Mutating a nanobody against a Jeotgalicoccus VOC family protein

The target was a VOC family protein from Jeotgalicoccus.

Target sequence: MFKKLQSVMVYVEDVEAAKEFWTKKFDFVVKETIELPEDFKGYDLAPNDYAETSMTLFSKDFIRKYSPEVSLETPSLMFEVENIETLYEESKNKGVEVGELVEIPGTKTFNFQDGQGNYFAVGEPVE

Starting nanobody sequence: DVQLQASGGGSVQAGGSLRLSCVASQNVSDFKLLGWYRQVPGSQRERVALIWLEFAFAAGSVEGRFTISRDNAKNSIYLQMNNLKPEDSAVYYCRARDVNTYWGQGTQVTVSS

Here is the predicted structure of the unmutated complex.
């Protein structure tokens, strides 16, 4: 029986730069540093200390070498956020490449890039 | 609350083998990380081996000699230690983590020349 989504794997070219991006731009926390063979590292990140689903960063080079059958493409991810207008302006001020903040039925949303070719979305429910 | 009970330590001559066991009070499949760590007095606790989700790794110092595994039916994780060396002497601790981390109480391994 499935219980929960434990982690989403995100593969990047520069894992240290990705860890800095998520922690410095969006205040993600590092839940675990994962020491891998040949001095590769992974990072288990979460938006806060209490999140049950984490985002685990691994190097594309590590995956190419040790699990070459695995797809390196990032799935489409949307994060729920609060105070999205403030987040949008702060993201721009911190130099994050963001799309347009838009309102669609039930949600305000914008996309951003991680600087390594991956796109992500955030959304806040509109009541 | 999660309880972890480590066992299987003991004294062995260099070149020998031991198998450590750690029994959890809930399904070991509930955890993102299962691991074995060791500590000598006056040093930091160091990682020896881990299972991260579906992947198993051993530290470079024990690679090829130690193997971590799990048995979901017995709610257990194991550390098979082969070709033991005096520098492997330590207290060995099992660890399980999801949101919170839980530690076993430790089991002493002593390897004599």
């Amino acid at each position: 029986m499935f219980k929960k989504l434990q982690s989403v794997m995100v593969y990047v070219e520069d894992v240290e730069a990705a860890k800095e991006f998520w922690t410095k731009k969006f205040d993600f926390v590092v839940k675990e540093t994962i020491e891998l063979p040949e001095d590769f590292k992974g990072y288990d990140l979460a938006p806060n200390d209490y999140a049950e689903t984490s985002m685990t960063l691994f190097s594309k080079d590590f995956i190419r070498k040790y699990s070459p059958e695995v797809s390196l493409e990032t799935p489409s991810l949307m994060f729920e956020v609060e105070n999205i207008e403030t987040l949008y302006e702060e993201s721009k001020n911190k130099g994050v490449e963001v799309g347009e903040l838009v309102e669609i039925p039930g949600t305000k949303t914008f996309n951003f890039q991680d600087g390594q070719g991956n796109y992500f979305a955030v959304g806040e429910p509109v009541e | 609350d999660v309880q972890l009970q480590a066992s299987g330590g003991g004294s062995v001559q260099a070149g020998g083998s031991l198998r450590l066991s750690c029994v959890a009070s809930q399904n070991v499949s509930d955890f993102k990380l299962l691991g074995w760590y060791r500590q000598v007095p006056g040093s930091q606790r160091e990682r020896v081996a881990l299972i991260w989700l579906e992947f198993a790794f051993a530290a470079g110092s024990v690679e090829g000699r130690f193997t971590i595994s799990r048995d979901n039916a017995k709610n257990s994780i194991y550390l098979q230690m082969n070709n033991l060396k005096p520098e492997d002497s330590a207290v060995y601790y099992c660890r399980a983590r999801d949101v919170n981390t839980y530690w076993g109480q430790g089991t002493q391994v002593t390897v004599s020349s």

All structures and outcomes here come from computed predictions of the interface, not from measurements.

Round 1 made W52Y in CDR2 of the nanobody (numbered sequentially), and predicted affinity was higher than for the starting design. The tryptophan had lain against target strand residues I34, D44, T56 and F58. Tyrosine kept those contacts and added hydrogen bonds to D44 and T56, so its hydroxyl probably suited this partly polar patch. Elsewhere, binder R47 gained a salt bridge to target E32, and binder F55 met target F58. This design became the template, the base for further mutations.

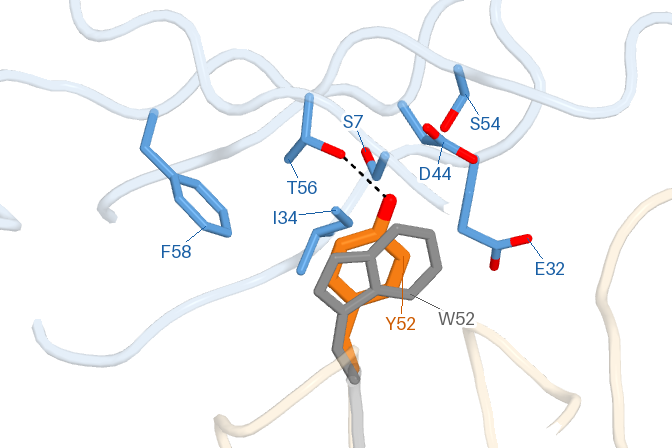
W52Y, with the old side chain in gray, the new one in orange, and target residues including I34, D44, T56 and F58 in blue. Throughout, dashed lines are the polar contacts of just the one model drawn; a bond that most other predictions lack is treated as absent in the text.

Round 2 tried F57E in CDR2, which scored below the template. The phenylalanine had rested against a hydrophobic group of target residues, L36, P37 and F62. Glutamate kept L36 and P37 but lost F62 and lay against the target's acidic E35. Giving up the aromatic contact may have been the main cost, and a new salt bridge from binder R47 to target E35 did not make up for it.

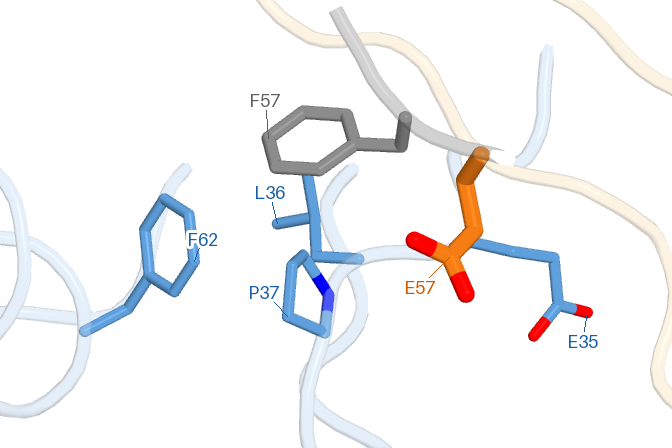
F57E with target E35, L36, P37 and F62.

In round 3, Y52E was predicted to bind far worse than the template. The variant could not be placed reliably on the target, so its contacts were unknown. The mutation removed the ring that had covered target I34 and F58 and would have put a negative charge beside target D44, both plausible reasons for the drop.

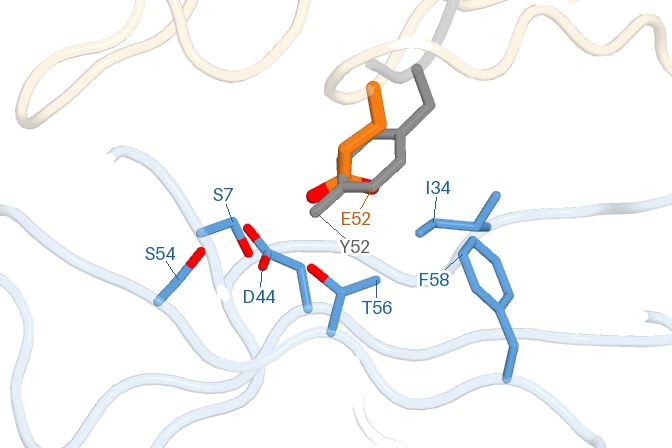
Y52E with target residues including I34, D44, T56 and F58.

Round 4 introduced R97N in CDR3, and predicted affinity was much lower. The arginine had formed salt bridges with two target acids, E32 and D44, whereas the variant had no dependable binding geometry. Asparagine is short and neutral, and presumably could not engage the pair as arginine had.

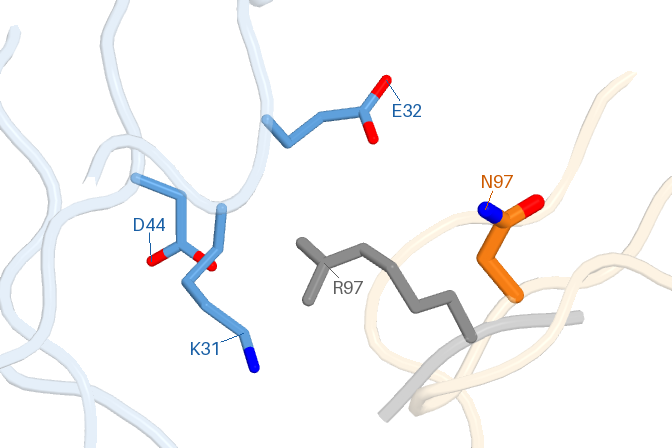
R97N with target K31, E32 and D44.

Round 5 tested R95Q, also in CDR3, and it scored far below the template. Binder R95 had made a salt bridge with target E32, and with glutamine the modelled complex became uncertain. Glutamine can donate hydrogen bonds but carries no charge, which suggested that this ion pair mattered even though other binder arginines also reached E32.

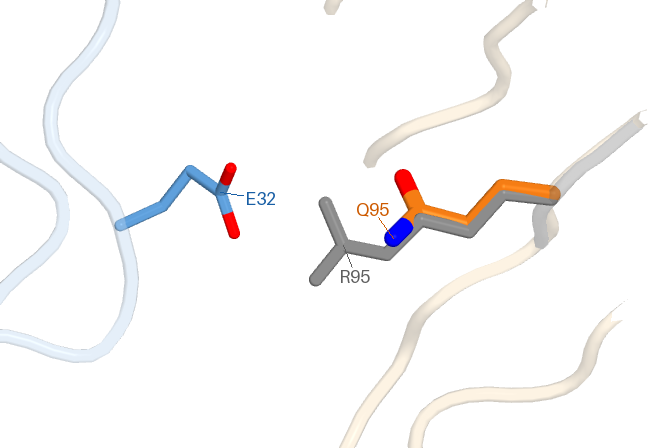
R95Q laid onto the template's pose, with target E32.

With F57V in round 6, the nanobody was predicted to bind worse. Where phenylalanine had spanned target L36, P37 and F62, valine touched only P37. Being hydrophobic was apparently not enough in this template, since the smaller side chain fell short of most of the patch.

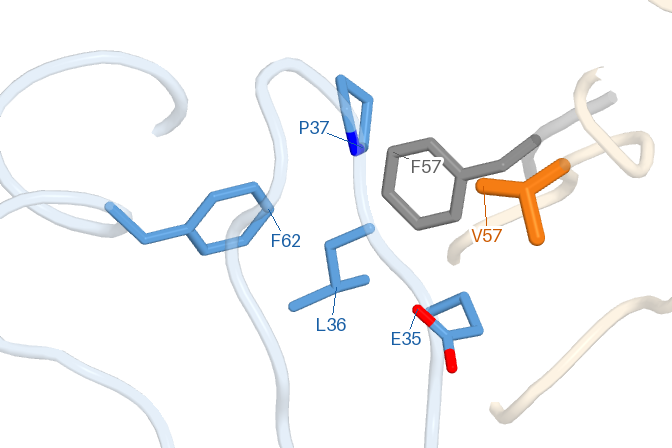
F57V beside target E35, L36, P37 and F62.

Round 7 made L33F in CDR1, and predicted affinity was lower. Leucine had leaned on target E32, and phenylalanine extended to I34 and D44 as well. However, binder Y52 lost both its hydrogen bond and its packing with target D44, and binder R97 came close to the positively charged target K31. The larger ring seemed to win its contacts at the expense of a better-suited neighbor.

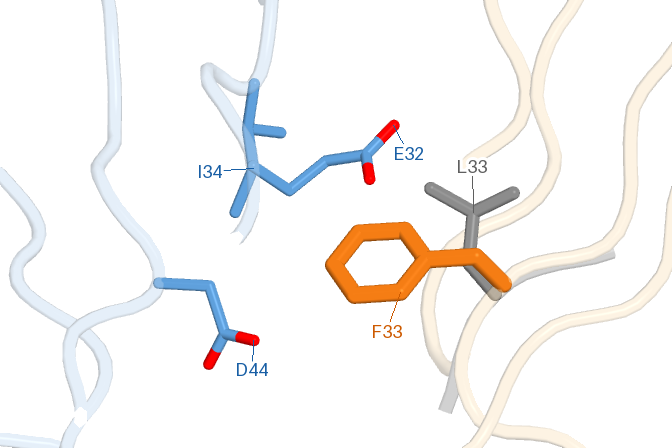
L33F with target E32, I34 and D44.

The mutation in round 8 was R97H, which scored far below the template. No trustworthy arrangement of the complex emerged. Histidine is shorter than arginine and mostly uncharged at neutral pH, so it was probably a poor substitute in the salt bridges to target E32 and D44.

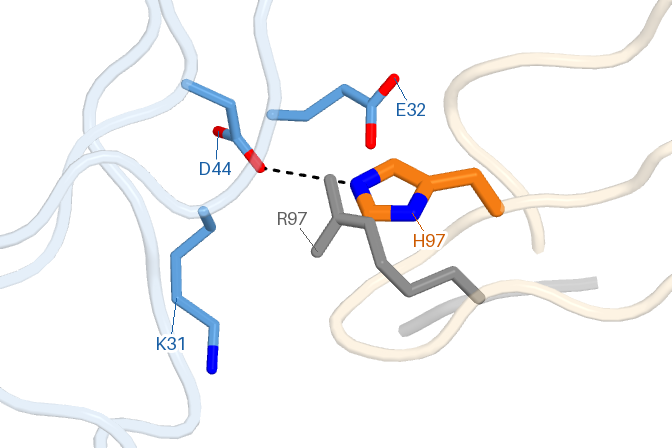
R97H near target K31, E32 and D44.

Round 9 tried Y52K, and predicted affinity was much lower. In principle lysine could pair with target D44, but the prediction settled on no reliable binding mode. A flexible, charged chain likely could not replace a flat ring that lay on target I34 and F58 while holding a hydroxyl toward D44 and T56.

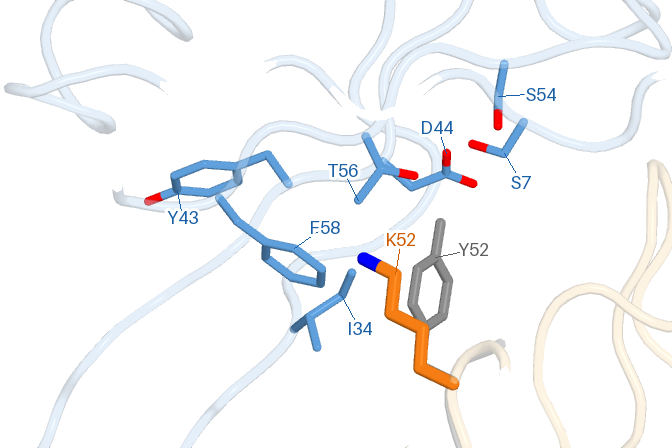
Y52K laid onto the template's pose, with target residues including I34, D44, T56 and F58.

In round 10, R97M was predicted to bind far worse. The nanobody's placement was too uncertain to read contacts from. Methionine retains much of arginine's length without its charge or hydrogen-bond donors, so simply filling the space next to target E32 and D44 appeared insufficient.

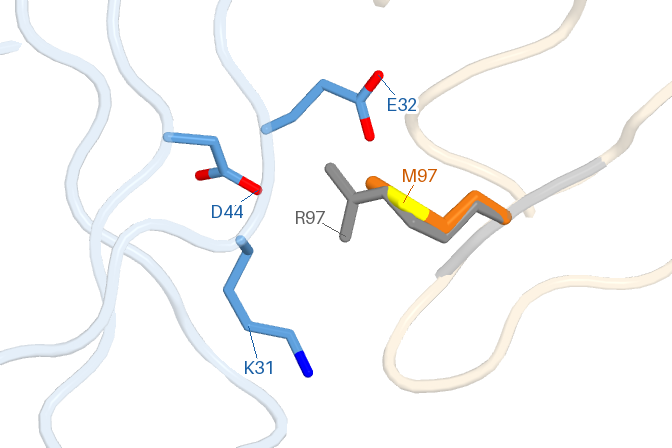
R97M laid onto the template's pose, with target K31, E32 and D44.

Round 11 introduced D98N in CDR3, and the variant scored below the template. Aspartate had formed a salt bridge with K4 in a target loop, while asparagine only grazed target K4 and Q6. The adjacent binder V99 also lost its contact with target Y50. Because aspartate and asparagine are nearly the same size, the comparison pointed to the negative charge as the useful feature.

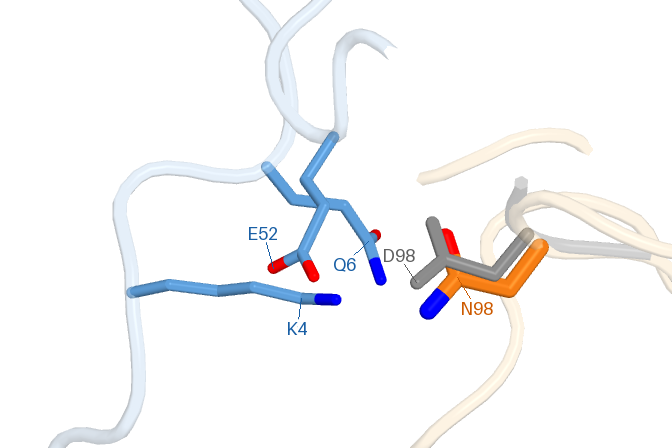
D98N with target K4, Q6 and E52.

Round 12 tested R97K, for which predicted affinity was far lower. Although lysine preserved the positive charge, the complex again could not be modelled with confidence. Arginine's broad guanidinium group can donate hydrogen bonds in several directions, and that shape, together with its reach, was probably needed to hold target E32 and D44 at once.

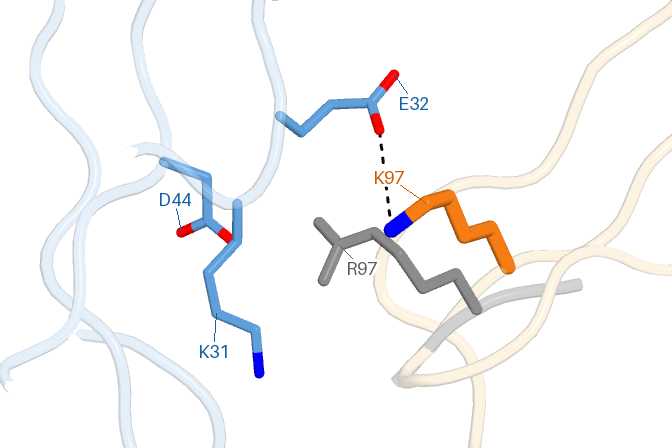
R97K beside target K31, E32 and D44.

With D98G in round 13, the design was predicted to bind worse. Glycine made no lasting contact with the target, so the salt bridge to target K4 was gone, and binder V99 again came away from target Y50. The resemblance to D98N suggested that the aspartate both paired with the lysine and helped position this stretch of CDR3.

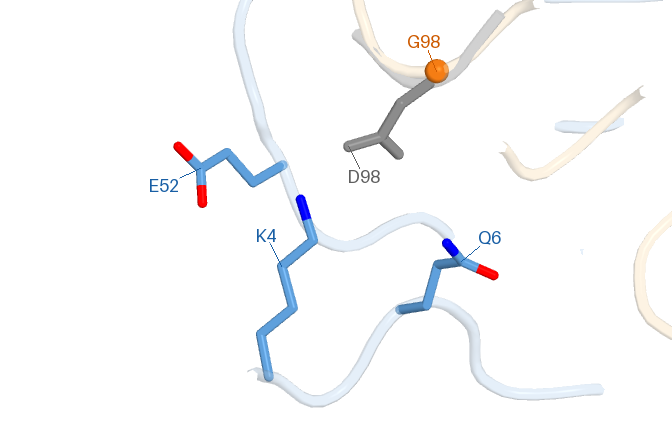
D98G near target K4, Q6 and E52.

Round 14 made V99L in CDR3, which scored below the template. Valine had nestled against target loop residues Y50 and E52 and formed a backbone hydrogen bond to target K31. Leucine retained only the E52 contact, although binder K32 gained a salt bridge to target D44. The longer side chain may have fitted poorly enough to shift the backbone too.

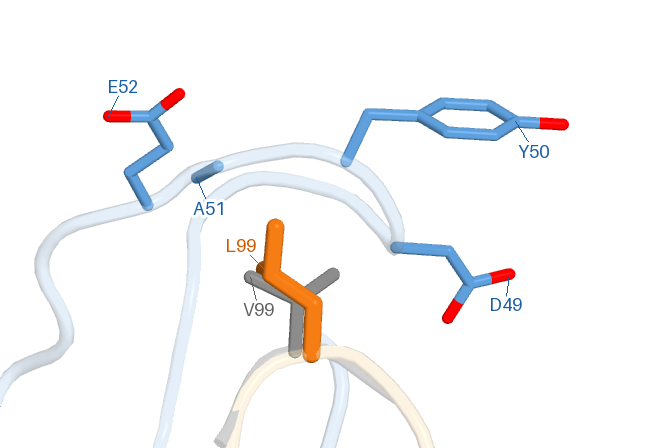
V99L with target D49, Y50, A51 and E52.

Round 15 tried L50F in CDR2, and the variant was predicted to bind better. Leucine had made no consistent contact with the target, whereas phenylalanine reached target I34, and covering that hydrophobic strand residue was a likely source of the gain. Binder R47 also picked up a salt bridge to target E35. Some contacts were lost: binder K32 gave up its hydrogen bond to target S54, binder F55 left target F58, and binder F57 left target F62. The template now carried L50F+W52Y.

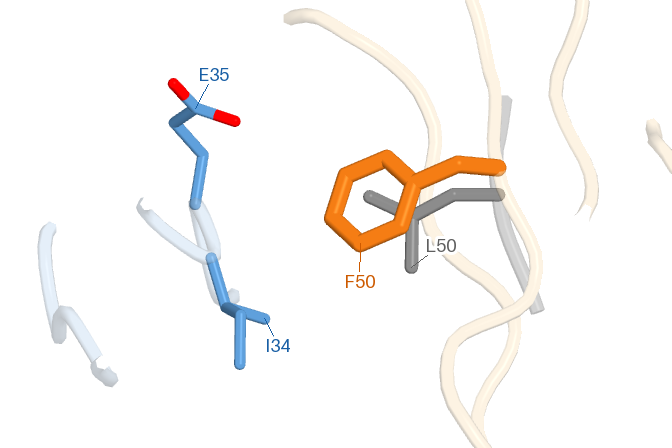
L50F with target I34 and E35.

Round 16 applied F57E to this template, and predicted affinity was higher. Phenylalanine had been touching target L36 and P37. Glutamate touched only P37, but binder F55 regained its packing against target F58.

The same mutation had scored below the template in round 2, when binder F57 still had a contact with target F62 to lose. With that contact already gone, replacing the ring probably cost less and may have let binder F55 settle back. Glutamate itself formed no salt bridge, so the benefit looked indirect. The template became L50F+W52Y+F57E.

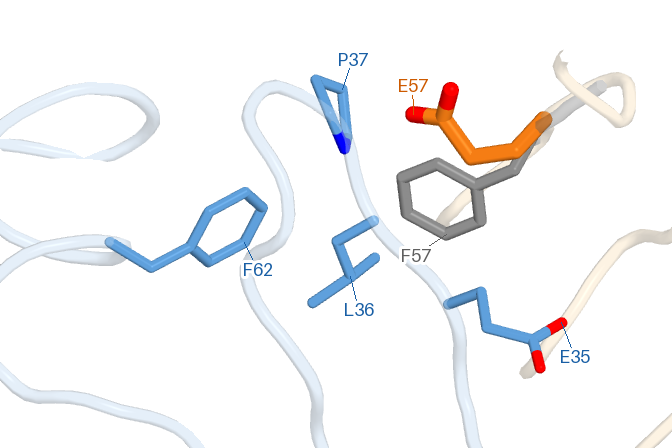
F57E near target E35, L36, P37 and F62.

In round 17, V99K scored far below the template. Lysine kept the packing against target Y50 and E52 and added a salt bridge to E52, while binder K32 gained a hydrogen bond to target S54 and binder F55 reached target L36. The backbone hydrogen bond to target K31 disappeared, as it had with leucine. That loss may have contributed, but the contacts did not explain so large a drop.

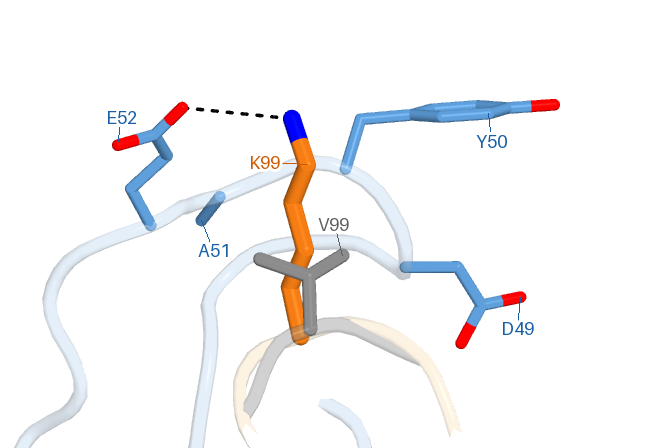
V99K beside target D49, Y50, A51 and E52.

Round 18 introduced L53H in CDR2, and predicted affinity was essentially unchanged. Like leucine, histidine lay against target Q6 and M9, and it added hydrogen bonds to target Q6 and S7. Polar groups must shed water to form such bonds, which may have cancelled the benefit. The template kept its leucine.

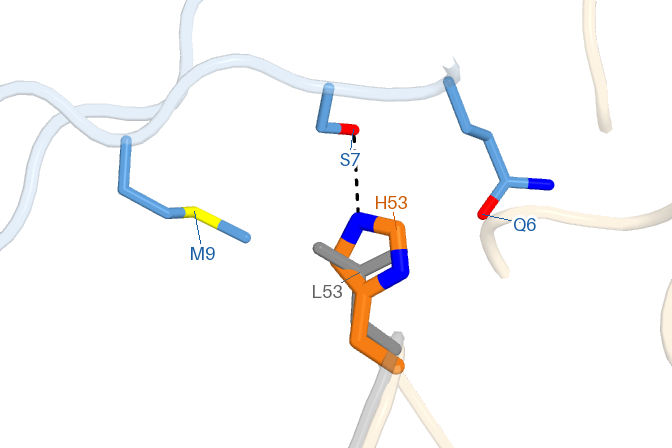
L53H with target Q6, S7 and M9.

Round 19 tested Y52G, and the nanobody was predicted to bind far worse, with no well-defined position on the target. Glycine removed the whole side chain that had packed against target I34, D44 and T56 and hydrogen-bonded to the latter two. Together with the glutamate and lysine variants, this suggested that an aromatic ring here anchored the interface.

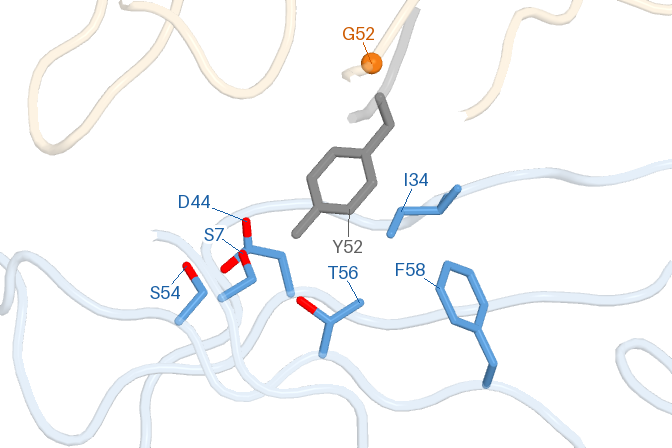
Y52G laid onto the template's pose, with target residues including I34, D44, T56 and F58.

The best design overall carried L50F+W52Y+F57E, all in CDR2. Its predicted affinity was far higher than that of the starting nanobody, and its interface was modelled with confidence.

Final sequence: DVQLQASGGGSVQAGGSLRLSCVASQNVSDFKLLGWYRQVPGSQRERVAFIYLEFAEAAGSVEGRFTISRDNAKNSIYLQMNNLKPEDSAVYYCRARDVNTYWGQGTQVTVSS

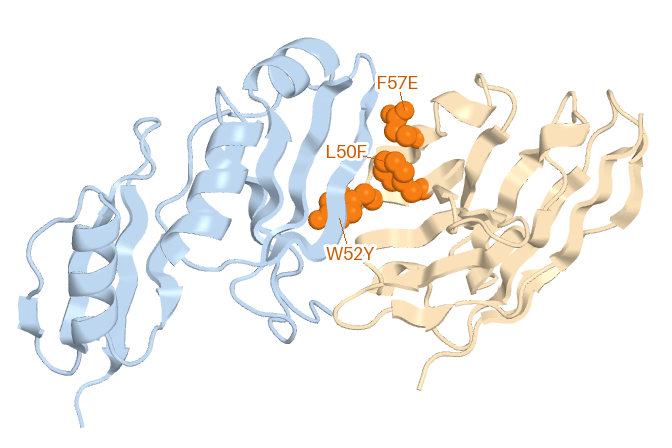
The whole final complex, with the target in pale blue, the binder in pale orange, and the side chains that differ from the start as orange spheres.

Against this target, the predictions favored a binder that met the acidic strand residues E32 and D44 with arginines. Binder R95 paired with E32, and binder R97 bridged both acids despite lying near target K31. Framework R47 added another salt bridge to E32, though it was never varied. Alongside these charges, the predictions favored aromatic side chains over target I34: phenylalanine at binder position 50, and tyrosine at position 52, where the hydroxyl could bond to target D44 and T56.

Around that core, the preferred binder residues were aspartate at 98, facing target K4, and a compact valine at 99, which fitted against target Y50 and E52 while keeping its backbone bond to target K31. Binder position 53 accepted leucine or histidine. Position 57 depended on its surroundings, with phenylalanine favored while it reached target F62 and glutamate favored once binder F50 was present.

The predictions argued most strongly against removing the ring at binder position 52, neutralizing R95, replacing R97 even with lysine, or putting lysine at 99. They also disfavored losing the charge at 98 and adding bulk at 33 or 99, where new contacts came with the loss of an existing hydrogen bond to the target.